Biochemist: A phenylalanine sits at the end of a helix in our target, an antibiotic biosynthesis monooxygenase from Actinomycetes. The binder is an antibody Fv.

The target sequence is MIVRMWEATIAPGRYDEAVEWVRRDLVKRALFTAGCMAAEILVHEGSPASVVLLTRWDVAPVFAEGPPDGMFVRARAQHLQTLRPDIA

The starting binder is VH: QVQLVQSGAEVKKPGSSVKVSCKASGGTFSNSLVSWVRQAPGQGLEWMGGIVPNFDIANYAQKFQGRVTITADESTSTAYMELSSLRSEDTAVYYCARSLLFGPANLEIWGQGTMVTVSS VL: DIQMTQSPSTLSASVGDRVTITCRASRDISKALAWYQQKPGKAPKLLIYLASRLQSGVPSRFSGSGSGTEFTLTISSLQPDDFATYYCQQTYSYEGYTFGGGTKVEIK

The predicted pose of the binder on its target:
Amino acid sequence: MIVRMWEATIAPGRYDEAVEWVRRDLVKRALFTAGCMAAEILVHEGSPASVVLLTRWDVAPVFAEGPPDGMFVRARAQHLQTLRPDIA
Amino acid sequence: QVQLVQSGAEVKKPGSSVKVSCKASGGTFSNSLVSWVRQAPGQGLEWMGGIVPNFDIANYAQKFQGRVTITADESTSTAYMELSSLRSEDTAVYYCARSLLFGPANLEIWGQGTMVTVSS
Amino acid sequence: DIQMTQSPSTLSASVGDRVTITCRASRDISKALAWYQQKPGKAPKLLIYLASRLQSGVPSRFSGSGSGTEFTLTISSLQPDDFATYYCQQTYSYEGYTFGGGTKVEIK
């Protein structure tokens, strides 16, 4: 199982707009992409604000978040391999 | 065994709307992606859109954006597809089909199809 | 939008023949491809998912292969029940799950 961690710093003054885009548009894109097993949104309402989308995949996705111009001051994604004890 | 049972055939006039229902029999829409696929007479298959009922999130093919609305009622295990501003080229069999949410998105279970005829 | 091109559009074959149908994607779709069989007046039936995985209850004479942009469905020994139209579908793009144009397999 592969976890894609997308993390982004939200541009000043755009927190509500950015979270709405993640909740409505980005999560939709993930749910309708083959192999998506789970999605979880994490937010930090700070200065600067940030958002993380964790998605779980049975195969490595070819997936791009494609954020709107100017909504995030930075963003990155990485694929992580799950390391867990094999417990029945 | 989940079966998808669709509403009956419809004859509609241009400019009107049609709403087709798709009920899960013998099961629920839990962890489902419910798609709508149409097929004009003698033509191929065309994915119109789908819904994830437990999230109430729908997605539409660009061709149908603005004319199609897909909804679901978890309490009755029924999905609906409404197509507005009907034209003669919308004459087709409309299928609902289910895939597992968080799966490969292949359409495992299909409804029997609903013929919609648009004629003046 | 990912275009799916099937070939041939029509195929004439005899019982016992080995049949191969090809599907090509306009972009790399990894293994996110399904194959369906459809008989006249009936809903499609899933045969293969993730390019090569056989759906439960589908006869083992059906097999799928490919990755990236080129995929094949093979029927190793055609049976009378296999005369039908076959469709591929990309299950990769959230923008729409595009079908190929279909391949009608007819009795020779």
């Amino acid at each position: 199982m592969i976890v894609r961690m997308w993390e982004a710093t939200i541009a000043p003054g755009r927190y509500d707009e950015a979270v709405e885009w993640v909740r409505r548009d980005l999560v939709k894109r993930a749910l309708f992409t083959a192999g998506c097993m789970a999605a979880e949104i994490l937010v930090h309402e700070g200065s600067p604000a940030s958002v993380v989308l964790l998605t779980r995949w049975d195969v490595a996705p070819v997936f791009a978040e494609g954020p709107p111009d100017g909504m995030f001051v930075r963003a990155r994604a990485q694929h992580l391999q799950t390391l867990r004890p094999d417990i029945a | 065994q989940v079966q998808l049972v669709q509403s009956g055939a419809e004859v509609k006039k241009p400019g009107s709307s049609v709403k087709v229902s798709c009920k899960a029999s013998g099961g629920t829409f839990s962890n489902s992606l419910v798609s709508w696929v149409r097929q004009a007479p003698g033509q191929g298959l065309e994915w119109m859109g789908g819904i994830v009922p437990n999230f109430d999130i729908a997605n539409y093919a660009q061709k149908f954006q603005g004319r199609v609305t897909i909804t679901a009622d978890e309490s009755t295990s029924t999905a609906y597809m409404e197509l507005s501003s009907l034209r003669s080229e919308d004459t087709a069999v409309y299928y609902c089909a289910r895939s597992l949410l968080f799966g490969p998105a292949n359409l495992e279970i299909w409804g029997q199809g609903t013929m919609v005829t648009v004629s003046s | 939008d990912i275009q799916m091109t099937q070939s041939p559009s029509t195929l004439s074959a005899s019982v016992g023949d080995r049949v191969t149908i090809t599907c090509r994607a306009s972009r790399d779709i990894s293994k996110a491809l399904a194959w369906y069989q459809q008989k006249p007046g009936k809903a499609p039936k899933l045969l293969i998912y993730l390019a090569s995985r056989l759906q439960s209850g589908v006869p083992s004479r059906f097999s799928g292969s490919g990755s990236g942009t080129e995929f094949t469905l093979t029927i190793s020994s055609l049976q009378p029940d296999d005369f039908a139209t076959y469709y591929c579908q990309q299950t990769y793009s959230y923008e729409g799950y595009t079908f190929g144009g279909g391949t009608k397999v007819e009795i020779k």

Structural biologist: All structures and effects on binding here are a prediction model's estimates, not measurements. H: and L: mark the binder's heavy and light chains, numbered sequentially; unprefixed residues are the target's. Each trial is compared with the best design so far, the reference.

Biochemist: Start with L:Thr91Asp, in CDR-L3. Better, worse or a tie?

Structural biologist: Better, by prediction, and it becomes the reference. The starting binder has no reliable pose, whereas this one settles with L:Asp91 just grazing Ala34, in the loop after the helix. So faint a contact doesn't explain the gain.

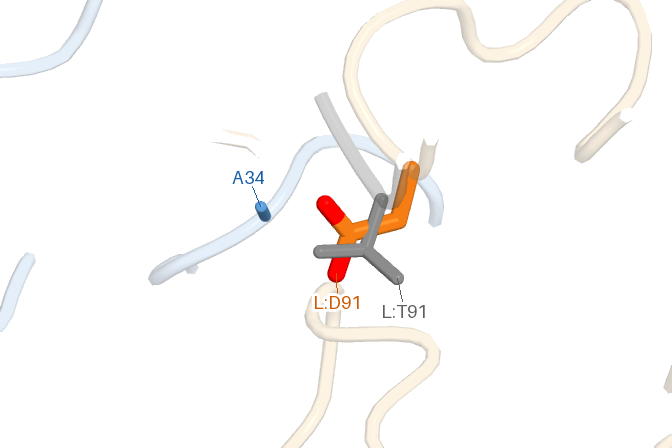
L:Thr91Asp near Ala34, with the old side chain gray, the new one orange and target residues blue. Dashes in these pictures mark polar contacts in a single prediction; the discussion ignores those that don't recur across predictions.

Biochemist: Does H:Ile57Trp, in CDR-H2, make a better or a worse binder?

Structural biologist: Neither; predicted binding stays comparable, so the reference stands. Isoleucine rests on Lys28, while the broad indole also covers Arg23, Arg24, Val27 and Leu31. The H:Ala58 backbone gains a hydrogen bond to Lys28, H:Leu101 meets Leu31 and H:Phe102 meets Cys36, though H:Pro104 leaves Ala34. More contact need not mean a better design.

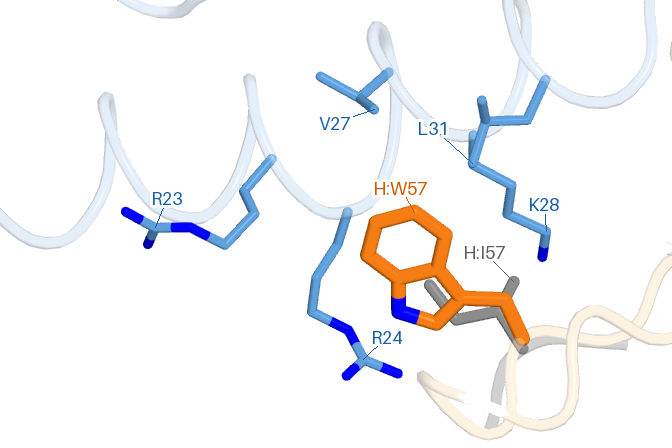
H:Ile57Trp with Arg23, Arg24, Val27, Lys28 and Leu31, the old binder overlaid on the new pose.

Biochemist: Is the binder improved by H:Asn59Gly, in the same loop?

Structural biologist: It appears not; predicted binding worsens. The asparagine lies against Lys28 and Phe32, the phenylalanine at the helix end. Glycine removes that side chain and may loosen the loop, and the model no longer places the binder with confidence.

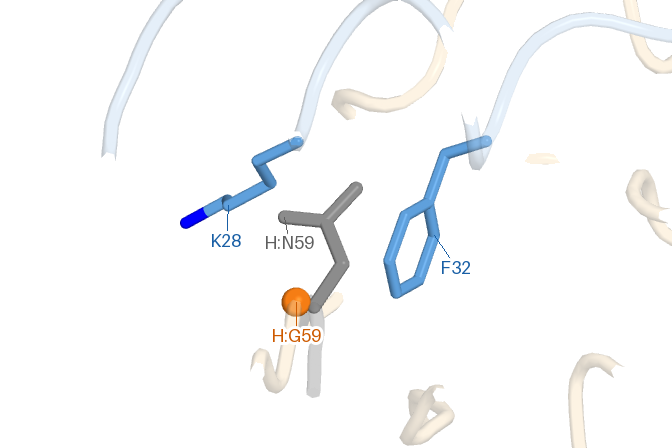
H:Asn59Gly with Lys28 and Phe32.

Biochemist: Should I worry that H:Asn59Asp might wreck binding?

Structural biologist: Yes, binding is predicted to be far worse, with no dependable pose. Aspartate keeps asparagine's shape and might seem a natural partner for Lys28. But it loses the amide's hydrogen-bond donor and brings a charge beside Phe32, either of which could be costly.

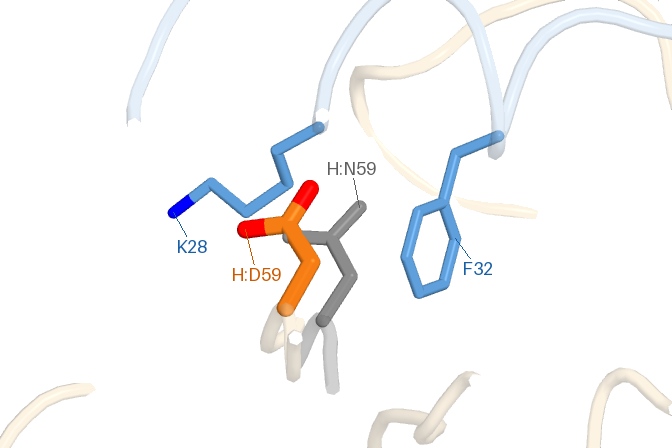
H:Asn59Asp with Lys28 and Phe32.

Biochemist: How would you label H:Pro104Phe, in CDR-H3?

Structural biologist: A predicted tie, so proline stays. It touches Ala34, and phenylalanine extends that contact to Gly35 and Asp58. There seems to be room for a ring, but glycine and aspartate offer it little greasy surface.

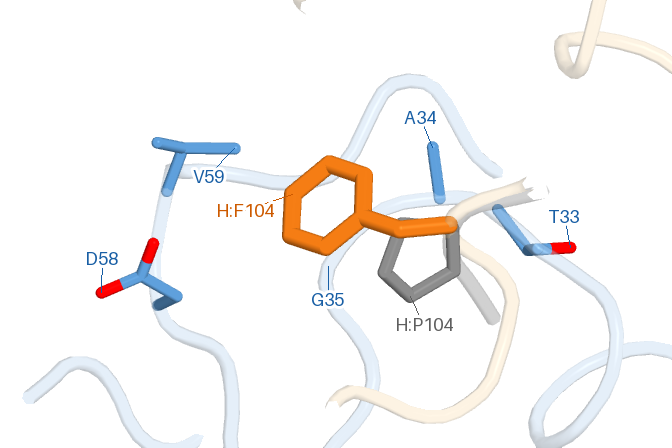
H:Pro104Phe with Thr33, Ala34, Gly35, Asp58 and Val59.

Biochemist: Would H:Ile57Val leave us with a stronger or a weaker binder?

Structural biologist: Neither, in the model, and we keep isoleucine. The shorter valine still reaches Lys28, although H:Pro104 slips off Ala34. With tryptophan also level, this position seems indifferent to the size of its hydrophobic side chain.

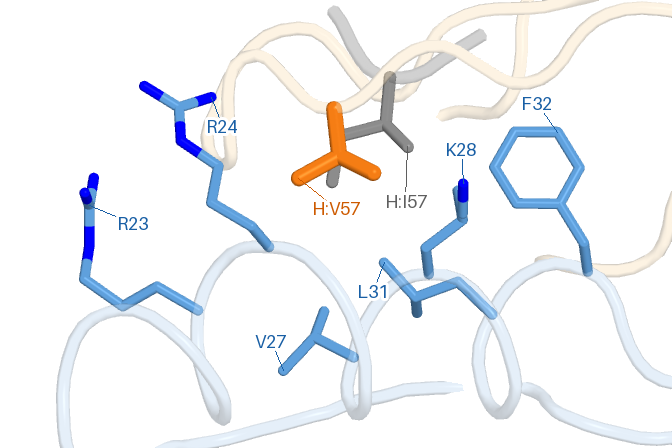
H:Ile57Val with Lys28 and nearby helix residues, including Val27 and Leu31.

Biochemist: Does H:Asn59Ile help?

Structural biologist: It appears not; the prediction is far worse. A hydrophobic residue might seem suited to Phe32 and the aliphatic stem of Lys28, yet the pose becomes uncertain. Perhaps the branched side chain fits badly, or the polar amide is needed.

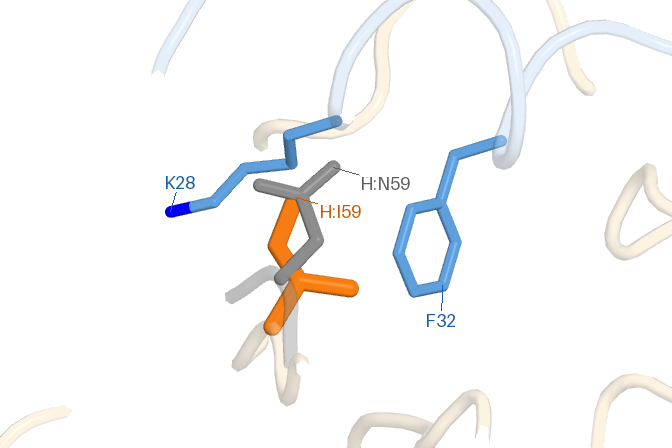
H:Asn59Ile with Lys28 and Phe32.

Biochemist: Is H:Gly50Met, at the start of CDR-H2, a risk to binding?

Structural biologist: Yes, expected binding falls sharply. Glycine only brushes Phe32, and with methionine no convincing complex emerges. I infer that the apparent gap is space the target's ring needs.

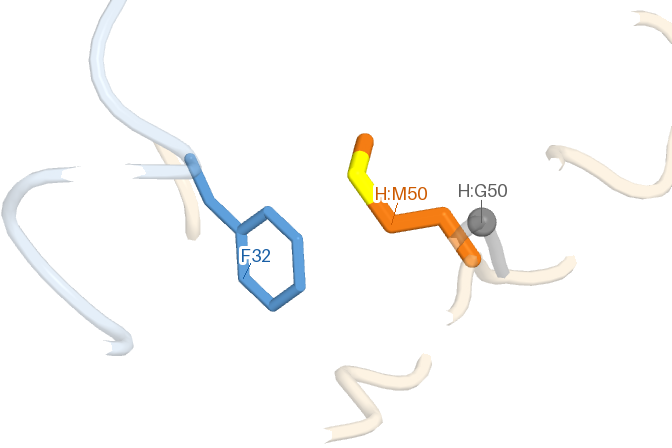
H:Gly50Met with Phe32.

Biochemist: And H:Asn59Arg: better, worse or level?

Structural biologist: Far worse, as modelled, again without a trustworthy pose. Arginine puts a long, positive side chain where asparagine met Lys28 and Phe32, inviting crowding and repulsion. Since glycine, aspartate and isoleucine also lose ground, the position probably needs asparagine's combination of small size and neutral polarity.

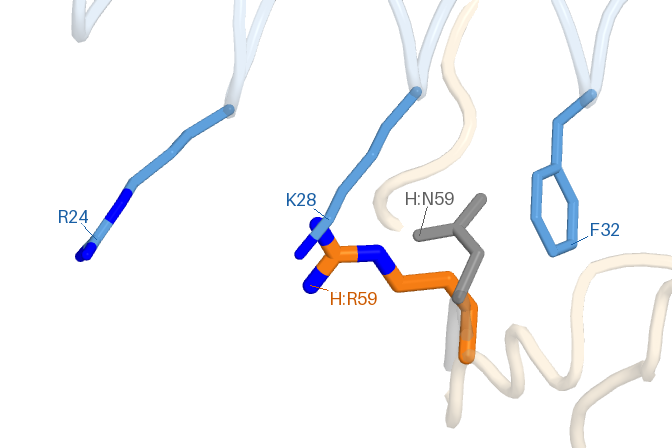
H:Asn59Arg with Arg24, Lys28 and Phe32.

Biochemist: What kind of binder does H:Phe55Leu, in CDR-H2, give?

Structural biologist: A better one, by prediction, and our new reference. Phenylalanine presses on Leu31, whereas leucine hardly reaches it. Meanwhile H:Trp47 meets Phe32, H:Leu101 meets Leu31 and H:Phe102 meets Cys36, while H:Pro104 leaves Ala34. Less bulk may let the neighbors settle, although the same CDR-H3 changes accompany H:Ile57Trp without benefit.

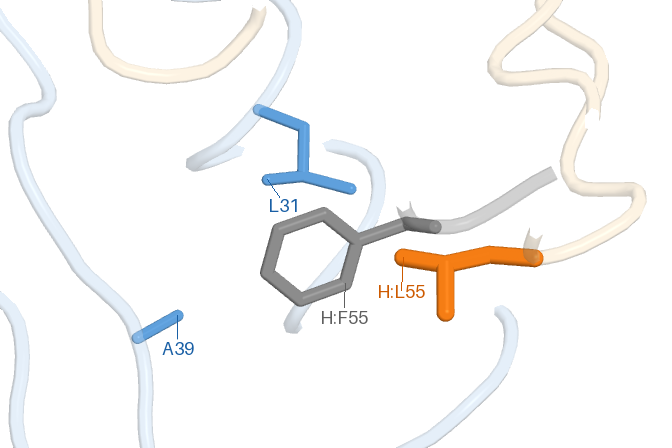
H:Phe55Leu with Leu31 and Ala39.

Biochemist: Is L:Tyr97Leu, in CDR-L3, an improvement?

Structural biologist: It appears not; modelled binding weakens. Tyrosine both lies against Phe32 and hydrogen-bonds to its backbone. Leucine has no hydroxyl for that bond and scarcely touches the residue, so either loss could be responsible.

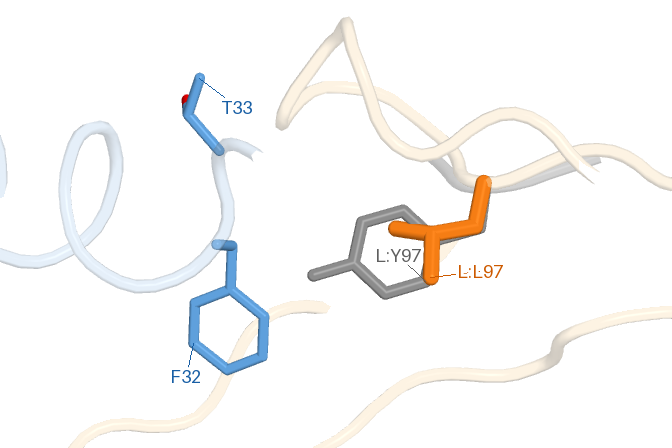
L:Tyr97Leu with Phe32 and Thr33.

Biochemist: I'm uneasy about H:Pro104Arg. Should I be?

Structural biologist: Yes, binding is predicted to worsen. In this reference the proline only skims Asp58, and arginine does the same, forming no salt bridge. H:Phe102 loses Cys36, and L:Tyr92 loses its hydrogen bond to the Val62 backbone. Phenylalanine is tolerated here, so I suspect the charge or reach of arginine more than the loss of proline.

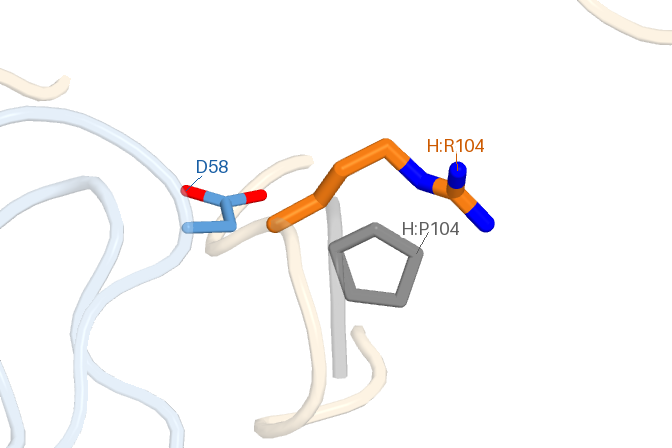
H:Pro104Arg with Asp58.

Biochemist: Which label goes on L:Tyr94Asp, in CDR-L3?

Structural biologist: Tie, according to the model, so tyrosine remains. Its ring lies against Arg29 and Phe32. Aspartate keeps the Arg29 contact and adds a salt bridge there, but gives up Phe32. The two effects may cancel.

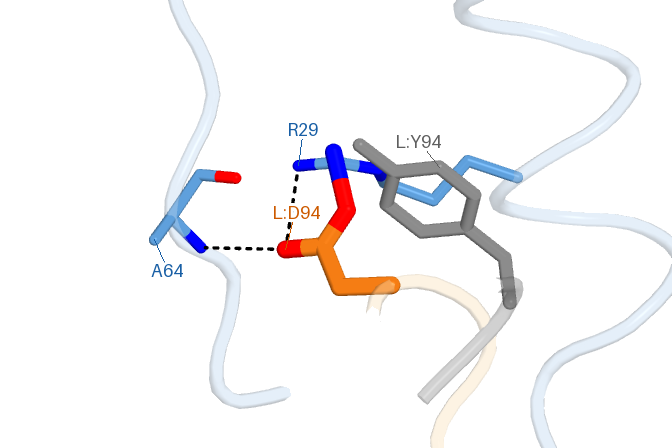
L:Tyr94Asp with Arg29 and Ala64, the old binder overlaid on the new pose.

Biochemist: Does H:Leu33Tyr, in CDR-H1, strengthen or weaken the binder?

Structural biologist: It weakens predicted binding greatly. Leucine sits against Phe32, and with tyrosine the model cannot settle on a pose. As with H:Gly50Met, added bulk probably takes the room the target's ring occupies.

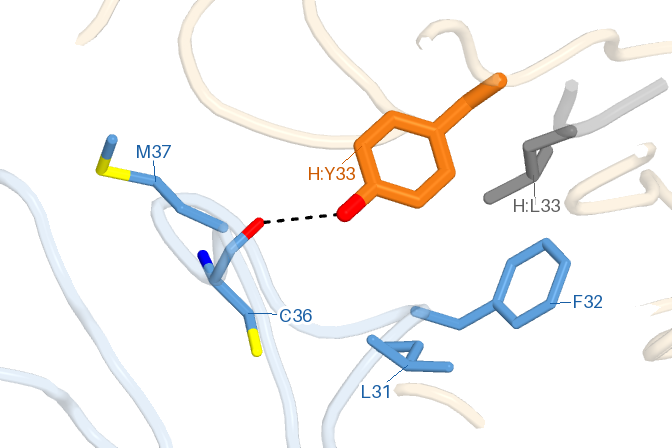
H:Leu33Tyr with Leu31, Phe32, Cys36 and Met37.

Biochemist: Do we gain anything from H:Ala105Leu, in CDR-H3?

Structural biologist: It appears so; predicted binding improves, and this becomes the reference. Alanine makes no consistent contact, while leucine reaches Phe32, Thr33 and Ala34. H:Leu55 also gains a backbone hydrogen bond to Arg23. Lost are the H:Trp47 contact with Phe32, the L:Arg53 salt bridge to Asp58 and the backbone hydrogen bond between L:Asp91 and Ala34. Covering the helix end and loop with a nonpolar side chain plausibly outweighs them.

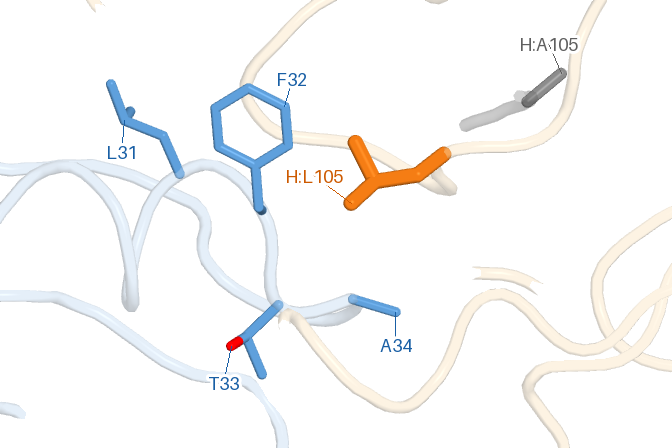
H:Ala105Leu with Leu31, Phe32, Thr33 and Ala34, the old binder overlaid on the new pose.

Biochemist: Could H:Leu33Ile damage binding?

Structural biologist: No, it is expected to enhance it, and we carry it forward. Both isomers rest on Phe32, and H:Leu105 now loses touch with that residue, so the contacts don't explain the gain. Isoleucine may simply fit better, branching nearer the backbone without tyrosine's extra volume.

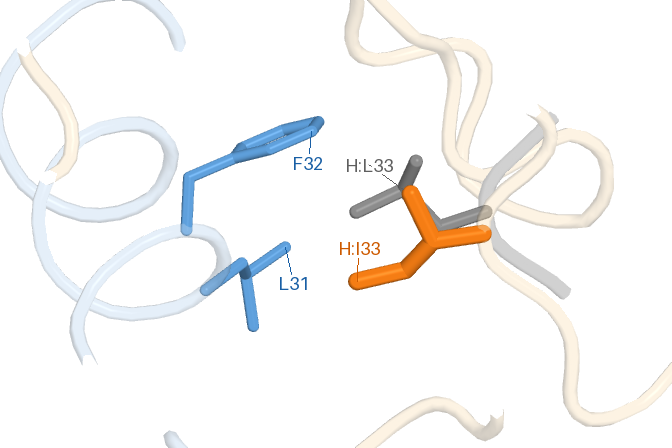
H:Leu33Ile with Leu31 and Phe32.

Biochemist: Which design comes out best overall?

Structural biologist: The one carrying H:Leu33Ile/H:Phe55Leu/H:Ala105Leu/L:Thr91Asp. It is predicted to bind far better than the starting design, with a confidently modelled interface.

Its sequence is VH: QVQLVQSGAEVKKPGSSVKVSCKASGGTFSNSIVSWVRQAPGQGLEWMGGIVPNLDIANYAQKFQGRVTITADESTSTAYMELSSLRSEDTAVYYCARSLLFGPLNLEIWGQGTMVTVSS VL: DIQMTQSPSTLSASVGDRVTITCRASRDISKALAWYQQKPGKAPKLLIYLASRLQSGVPSRFSGSGSGTEFTLTISSLQPDDFATYYCQQDYSYEGYTFGGGTKVEIK

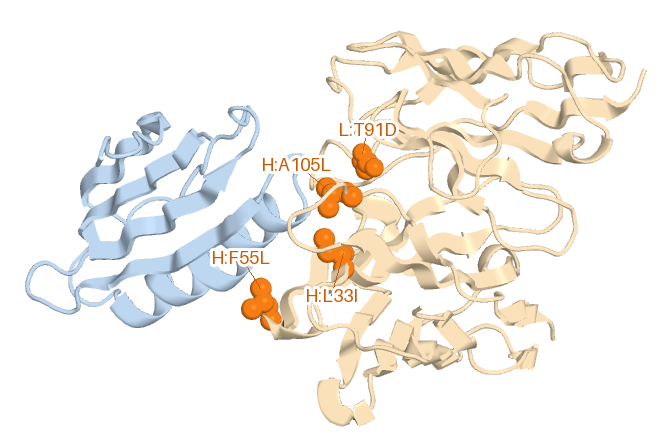
The final complex, with the target pale blue, the binder pale orange and side chains that differ from the start as orange spheres.

Biochemist: So what does this target want from a binder?

Structural biologist: The predictions favor a close-fitting pocket around Phe32, lined by H:Ile33, H:Val52, H:Asn59, L:Tyr94 and L:Tyr97. They prefer a compact aliphatic residue at H:33, glycine at H:50, asparagine at H:59, and tyrosine at L:97 to reach the Phe32 backbone.

Around that pocket, nonpolar CDR-H3 side chains cover the target: H:Leu101 on Leu31, H:Phe102 on Leu31 and Cys36 to Ala38, and H:Leu105 on Thr33 and Ala34. Backbone hydrogen bonds link H:Leu55 to Arg23, H:Asp56 to Arg24, L:Tyr92 to Ala34 and L:Tyr94 to Phe32. Leucine is favored over phenylalanine at H:55, and aspartate over threonine at L:91, though the reasons are less clear.

The model argues against crowding Phe32 from H:33 or H:50, replacing H:Asn59 or L:Tyr97, and putting arginine at H:104. Larger rings at H:57 or H:104 and a salt bridge from L:94 are tolerated, but bring no predicted gain.